The binder covered a patch of small ribosomal subunit protein uS8, from the Patescibacteria group, where several strands and their adjoining loops meet a short helix. Exposed hydrophobic side chains lie there among lysines, arginines and glutamates. The structures and outcomes described here all came from computation, so they are plausible predictions that no experiment has checked.

Target sequence: MVGDPIADLITRIKNAATAGKDSVSVPFSKIKLEIANLLKEEGYLSTVEESSDEKIVSARQIKMGLTRIAAGNGAVGMKKAKVNGVERVSKPSRRIYATMQEIREGAGHSKAGKGILVLSTTAGIVSGKTAVEKGLGGEVLFKIW

Starting binder, a 63-residue minibinder: DEDYFDEEFYRFMRRVFRRQARREARRAGLNPDSEEYHYEYEYDFRKMMRRMMREYRRARRRQ

Predicted structure:
Amino acid sequence: MVGDPIADLITRIKNAATAGKDSVSVPFSKIKLEIANLLKEEGYLSTVEESSDEKIVSARQIKMGLTRIAAGNGAVGMKKAKVNGVERVSKPSRRIYATMQEIREGAGHSKAGKGILVLSTTAGIVSGKTAVEKGLGGEVLFKIW
Amino acid sequence: DEDYFDEEFYRFMRRVFRRQARREARRAGLNPDSEEYHYEYEYDFRKMMRRMMREYRRARRRQ
């Protein structure tokens, strides 16, 4: 079975958000950690922590706290996850690449609340805005909003 | 509230998918508008947009 660890990660984040959970843990990988750190920087995650299970090296986990925001009915303590959704764009079966110019012309993320693009570039995992700032295109991994 | 869908993202991704289909056709020595490559890319694009629309509507019902 062909795996898609990026799809697995973002789906687990979305599912935890939908279920009203405060956090989600996934098995460690370098790419997952890079993505998680970007999502923390962008405000979708409040915390990103590595945990090593004390006796099993292969049991390394990334624990991600979900950013929570006030729910709309005004009740004190009513909160929901900031993440509303995710969509995997590039997949192992069909990779999708965008040029810097295309990202610049179509980077509607200048409107707050519309989410961000996440790309893999020669400078690492970056948002669409950062890719344009650095003059880079790359593989469009997913959109989160 | 009805404007939560990111139409700029939709147009951006449609452009990217079409460009990549044309590029793949040229690499295969075909007309850039070859239906073989555009059909596959258009199908994937439409499927992606349908999933996004479902997620968007679900998120709105929770608000």

The binder's N-terminal loop lay along target Lys114, its first helix faced target Ile96, Glu102 and Leu117, and its second ran from target Arg94 past Glu87 to Trp145. Each candidate carried mutations in the binder and was compared with the reference, the best design up to that point.

The first candidate, F17Y with E55Q, ranked higher than the start and became the reference. Binder Tyr17 rested on target Ile96 as the phenylalanine had. Binder Gln55 gave up the glutamate's salt bridge to target Lys14, but still packed against Lys14 and Trp145 and gained hydrogen bonds to Glu87 and the Val86 backbone. An amide can donate hydrogen bonds where a carboxylate cannot, which may explain the gain, although neither mutation was tested alone.

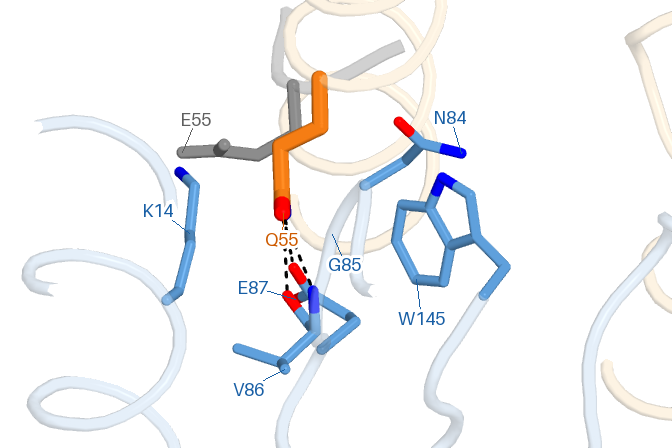
E55Q near target Lys14, Val86, Glu87 and Trp145, with the old side chain gray, the new one orange and target residues blue. Only one of the repeated predictions is pictured each time, with dashes for its possible hydrogen bonds; only those that persist from model to model count as bonds in the text.

F12N with R51H ranked far lower, and the model could not place the binder reliably. Binder Phe12 had nestled among target Ala98, Glu102, Ile103, Gly106, Ala107 and Leu117, a largely nonpolar site that a small, polar asparagine would fill poorly. At binder position 51, histidine would probably also lose the arginine's salt bridge to target Glu87.

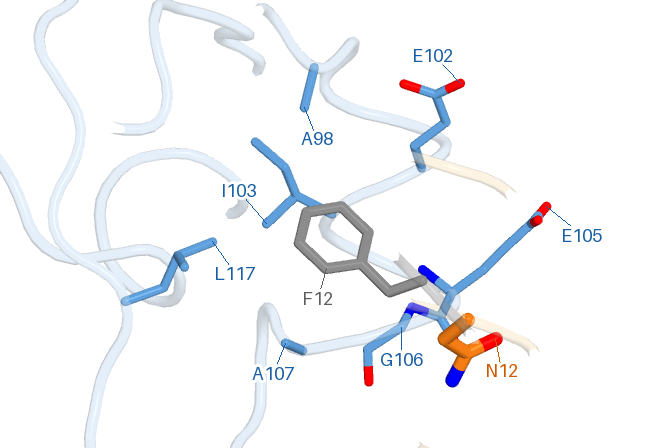
F12N overlaid on the reference pose, with target Ala98, Ile103 and Leu117.

Combining Y17K and Q20Y was expected to reduce affinity greatly. No dependable pose emerged. Both original binder residues had leaned on target Ile96, and Gln20 had hydrogen-bonded to the target backbone at Arg95 and Tyr97. Tyrosine cannot reproduce an amide's paired donor and acceptor, while the lysine would bring positive charge toward target Arg94.

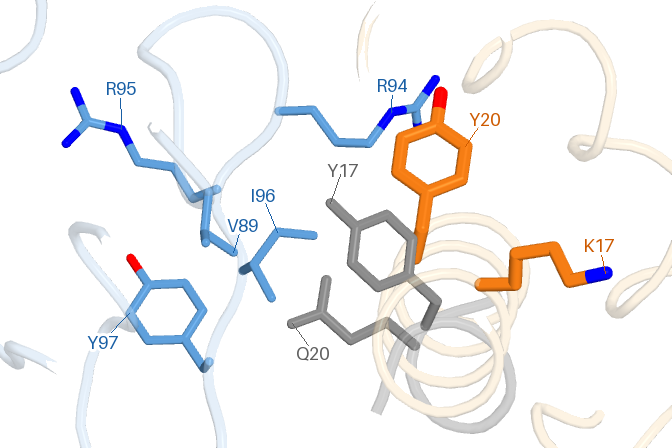
Q20Y and Y17K on the reference pose, beside target Arg94, Arg95, Ile96 and Tyr97.

The candidate carrying F5Y and R15F ranked far lower. Binder Tyr5 only grazed target Lys114, losing a backbone hydrogen bond, and Phe15 traded the arginine's salt bridge with target Glu105 for packing on Glu102. Binder Val16 and Arg19 both stopped packing on that glutamate, suggesting that the new ring disturbed its neighbors.

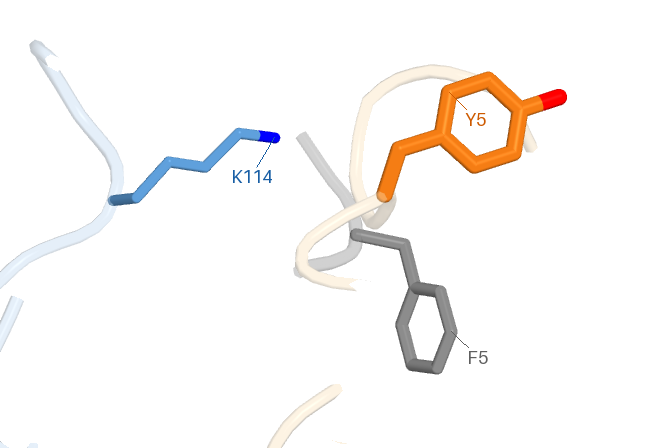
F5Y next to target Lys114.

With R19Y and Y41E, predicted affinity fell sharply and the binder's position became uncertain. Binder Arg19 had packed and formed a salt bridge with target Glu102 while hydrogen-bonding to the Tyr97 backbone, a combination that tyrosine cannot supply. Binder Glu41 might have paired with target Arg94, but the ring that had lain against that arginine was gone.

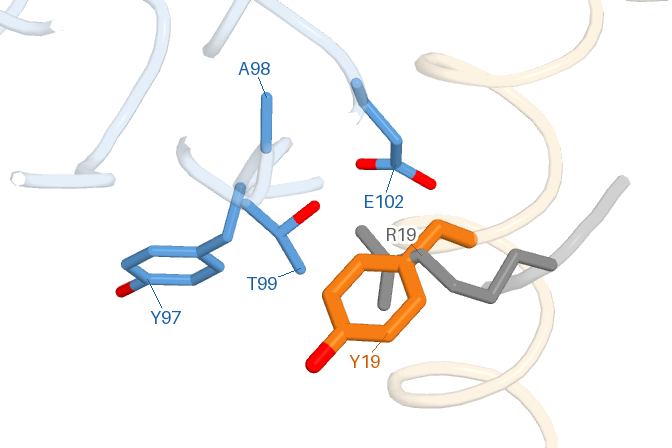
R19Y superimposed on the reference pose, near target Tyr97 and Glu102.

F12M and K47Q together ranked far below the reference, without a credible docking arrangement. Binder Lys47 had made no lasting contact with the target, so suspicion fell on position 12. Methionine is hydrophobic, but its flexible chain may be a poor substitute for a broad, rigid ring against target Ile103 and Leu117.

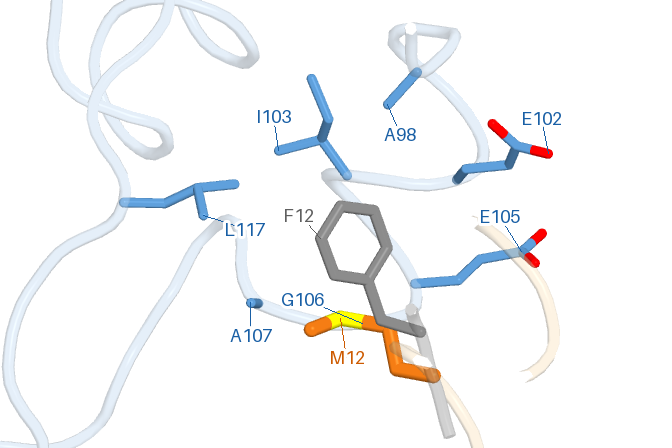
F12M in the reference pose, among target Ala98, Ile103 and Leu117.

Pairing R19Y with A59N was expected to reduce affinity substantially, and again left the pose unresolved. Binder Ala59 had sat against target Asn84, where a larger residue might be crowded. The loss of Arg19's charge and hydrogen bonding, shared with the earlier R19Y candidate, was the simpler explanation.

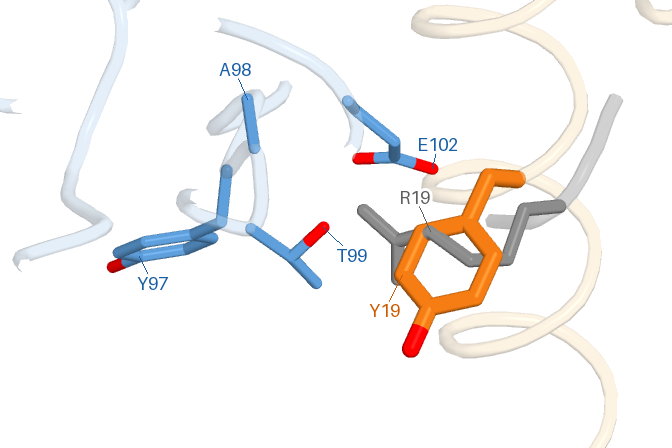
R19Y placed on the reference pose, facing target Tyr97, Thr99 and Glu102.

Y4K with Q55N ranked much lower. Binder Tyr4 had only brushed target Lys114, and the lysine found no stable partner. Binder Asn55, one methylene shorter than glutamine, kept the hydrogen bond to target Glu87 but lost the Val86 backbone and the packing on Lys14 and Trp145, so reach seemed to matter. Binder Arg62 gained contact with target Thr18, but Phe5, Tyr41 and Met48 on the binder each lost an interaction.

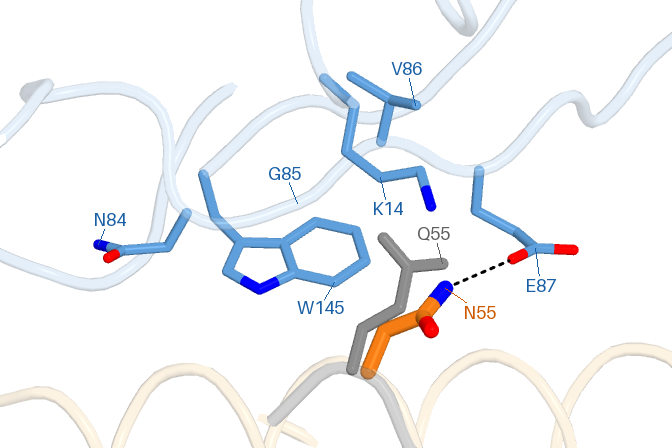
Q55N with target Lys14, Val86, Glu87 and Trp145.

A candidate with F9W and Y56F ranked lower. Binder Trp9 retained target Leu117 and Lys143 and also reached Val89 and Ala107, while Phe56 stayed against target Trp145. However, binder Met48 lost target Val89, and the Phe5 backbone released target Lys114. The larger ring may have won its contacts at the expense of other binder residues.

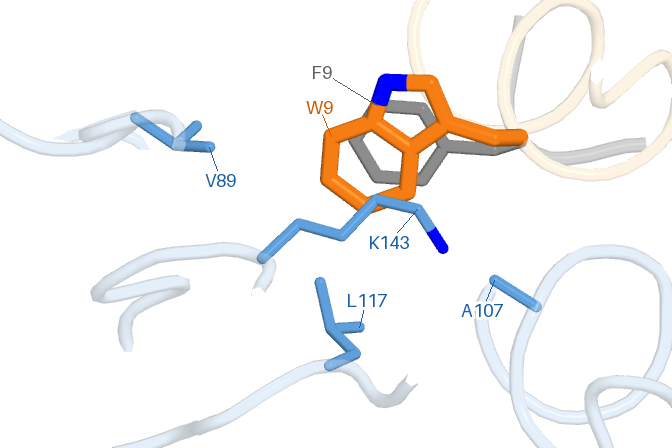
F9W among target Val89, Ala107, Leu117 and Lys143.

Y4E plus M52Q was expected to reduce affinity considerably. Binder Glu4 made a salt bridge to target Lys114, but Gln52 scarcely reached target Glu87, whereas the methionine had packed on Glu87, Lys143 and Trp145. The binder shifted, gaining some contacts while its Phe5, Gln20 and Tyr41 lost others. A polar amide probably suited the indole and the aliphatic part of the lysine less well than methionine did.

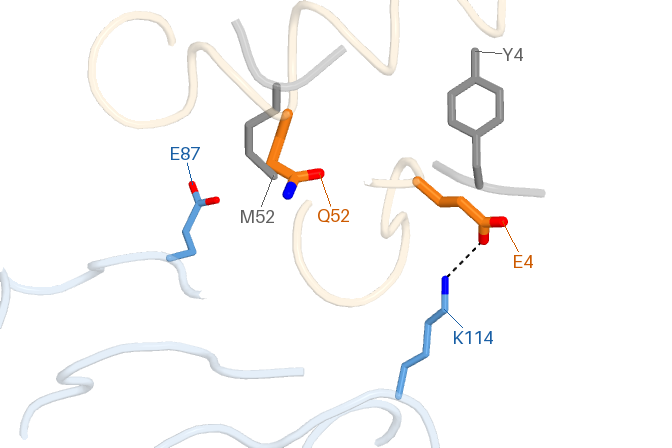
M52Q and Y4E with target Glu87 and Lys114, the old binder overlaid on the new pose.

The ranking dropped steeply for R19P with R51M, which had no trustworthy pose. These mutations removed the binder's salt bridges to target Glu102 and Glu87, and proline would be likely to distort the first helix as well. Any relief from moving binder Arg51's charge away from target Lys91 was apparently insufficient.

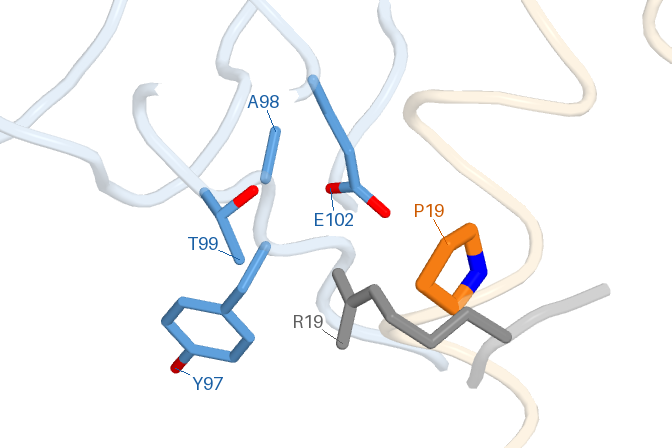
R19P mapped onto the reference pose, beside target Tyr97 and Glu102.

E8D with F12M also ranked far lower, and its placement was unreliable. Binder Glu8 had made only glancing contact with target Gly106 and Lys111. As before, the loss of the well-enclosed Phe12 ring looked the more likely cause.

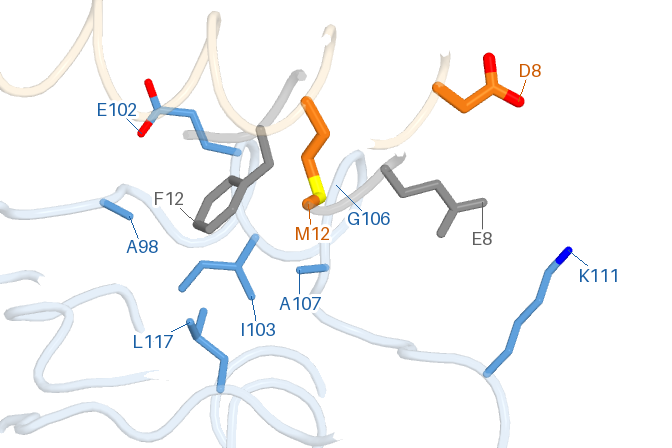
F12M and E8D on the reference pose, with target Ile103, Ala107, Lys111 and Leu117.

For R19L with D44S, the prediction was much weaker binding, with no well-defined complex. Leucine could mimic the aliphatic stem of binder Arg19 but none of its polar interactions. Serine at binder position 44 also removed a salt bridge to target Arg94, so either mutation could have contributed.

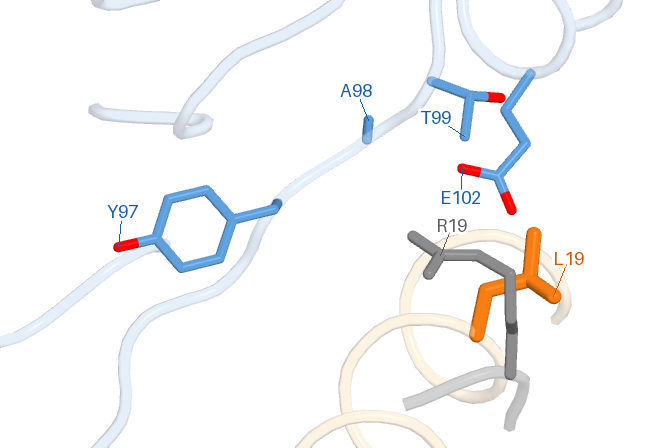
R19L laid over the reference pose, near target Tyr97 and Glu102.

M13W and Q20V ranked far lower, leaving the binding mode in doubt. Binder Met13 had rested on target Val89, where tryptophan may be too bulky. Valine at binder position 20, like the earlier tyrosine, lacked the amide that had gripped the target backbone at Arg95 and Tyr97.

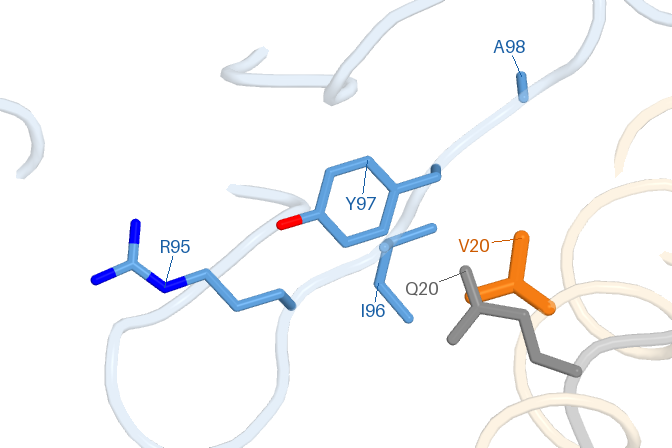
Q20V shown on the reference pose, alongside target Arg95, Ile96 and Tyr97.

E8D with R46Q was expected to enhance affinity, and this candidate became the reference. The shorter binder Asp8 packed on target Ala107 and formed a salt bridge with Lys111, which the glutamate had hardly touched. Binder position 46 had no consistent target contact before or after. Better placement of the carboxylate was thus the visible explanation, though an indirect effect of R46Q remained possible. The result also pointed to F12M as the problem in the earlier E8D candidate.

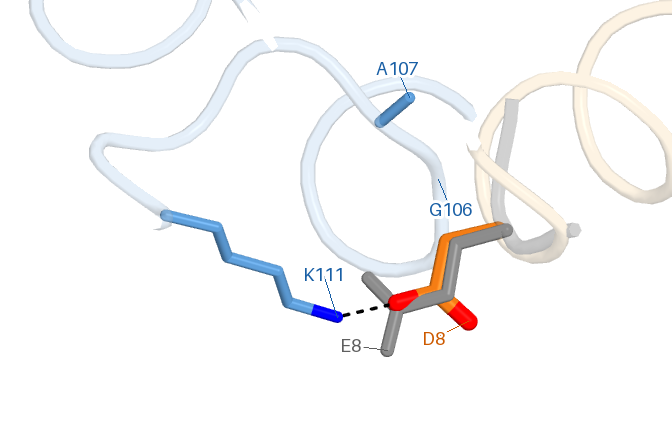
E8D beside target Gly106, Ala107 and Lys111.

On this new background, F12M with K47Q ranked far lower and once more gave no convincing pose. Binder Lys47 had still been away from the target, and Asp8's salt bridge evidently could not make up for what was lost, most likely the fit of Phe12.

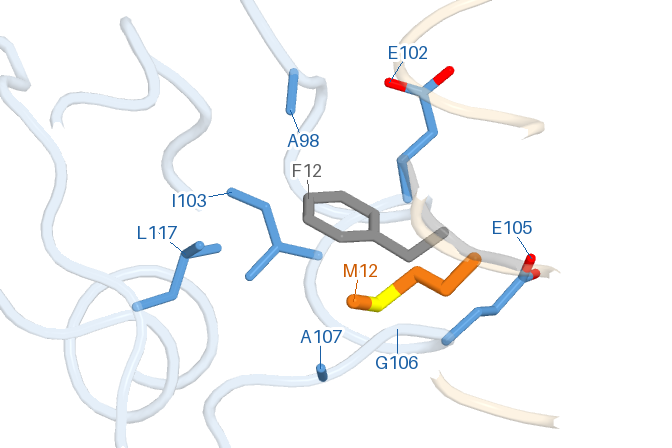
F12M set on the reference pose, with target Glu102, Ile103, Gly106 and Leu117.

E2D with Y39D ranked about level with the reference, which was retained. Either acid at binder position 2 only skimmed target Lys114, and neither residue at position 39 engaged the target, consistent with both sites being peripheral.

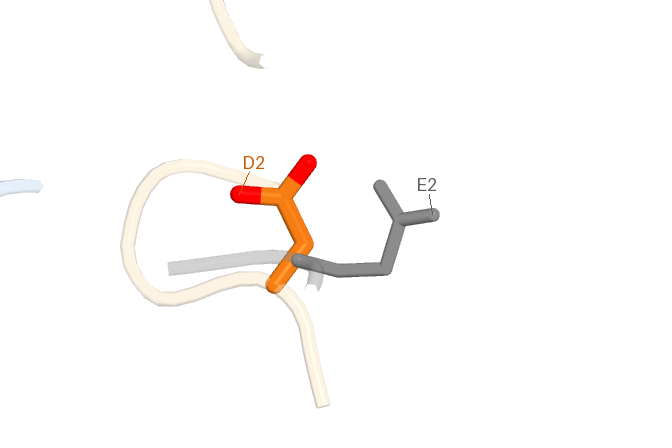
E2D, with no target residue near enough to be drawn.

E2D with E40G left predicted affinity essentially unchanged, and the reference stayed in place. Binder Asp2 had no persistent contact, and Gly40 lost the glutamate's salt bridge to target Arg94. That bridge appeared dispensable, perhaps because binder Asp44 offered the same arginine another partner.

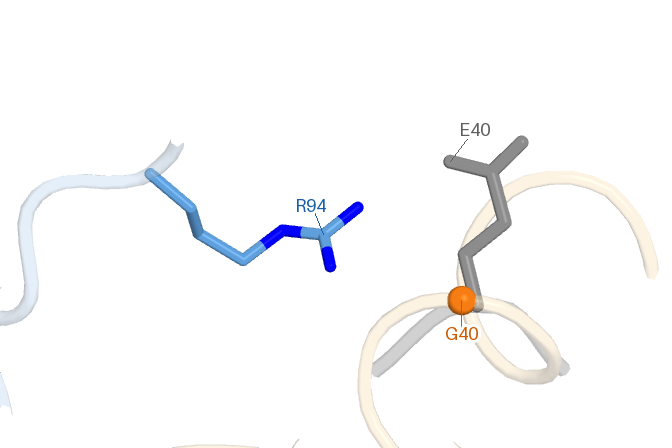
E40G near target Arg94.

D8T with Q55Y ranked far lower, and the model found no secure placement for it. Threonine lacked the charge with which binder Asp8 had held target Lys111. The bulky tyrosine was unlikely to reproduce binder Gln55's hydrogen bonds to target Val86 and Glu87. The two effects could not be separated.

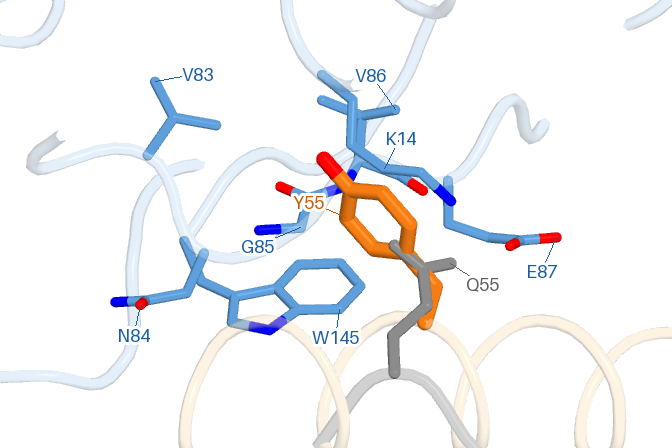
Q55Y overlaid on the reference pose, with target Lys14, Val86, Glu87 and Trp145.

The best design overall carried F17Y, E55Q, E8D and R46Q. It ranked far higher than the start, and its interface was predicted with confidence.

Final binder: DEDYFDEDFYRFMRRVYRRQARREARRAGLNPDSEEYHYEYEYDFQKMMRRMMRQYRRARRRQ

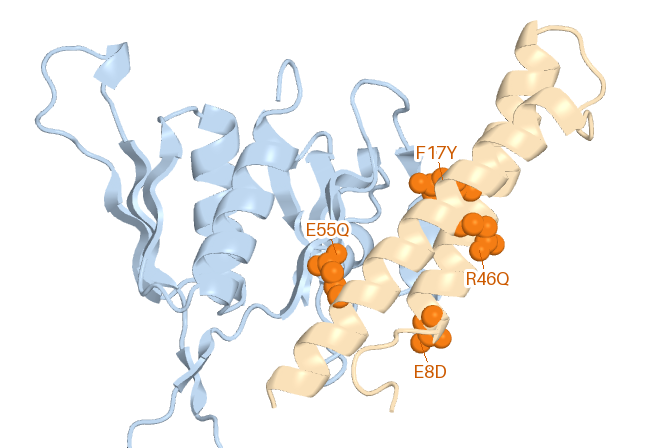
The final complex, with the target pale blue, the binder pale orange and the side chains that differ from the start as orange spheres.

On the binder's first helix, the predictions favored phenylalanine at position 12, against target Ala98, Ile103 and Leu117, supported by Phe9, Met13 and an aromatic residue at 17. Beside these, they favored Arg19 and Gln20 to hydrogen-bond with the target backbone at Arg95 and Tyr97, and complementary charges: binder Asp8 for target Lys111, Arg15 for Glu105 and Arg19 for Glu102. On the second helix, the preferred arrangement had binder Met52 against target Trp145 and Gln55 reaching target Val86 and Glu87, while keeping Arg51 opposite Glu87 and Tyr41 and Asp44 at target Arg94.

Because the mutations came in pairs, these preferences remain inferences, firmest for binder Phe12 and Arg19, whose replacement repeatedly accompanied large predicted losses. The predictions also argued against removing the amide at binder position 20, shortening or enlarging Gln55, making position 52 polar, or putting tryptophan at 9 or 13. Binder positions 2, 39, 40 and 46 tolerated the changes tried, and an added contact was no guarantee of a higher rank when established ones were lost.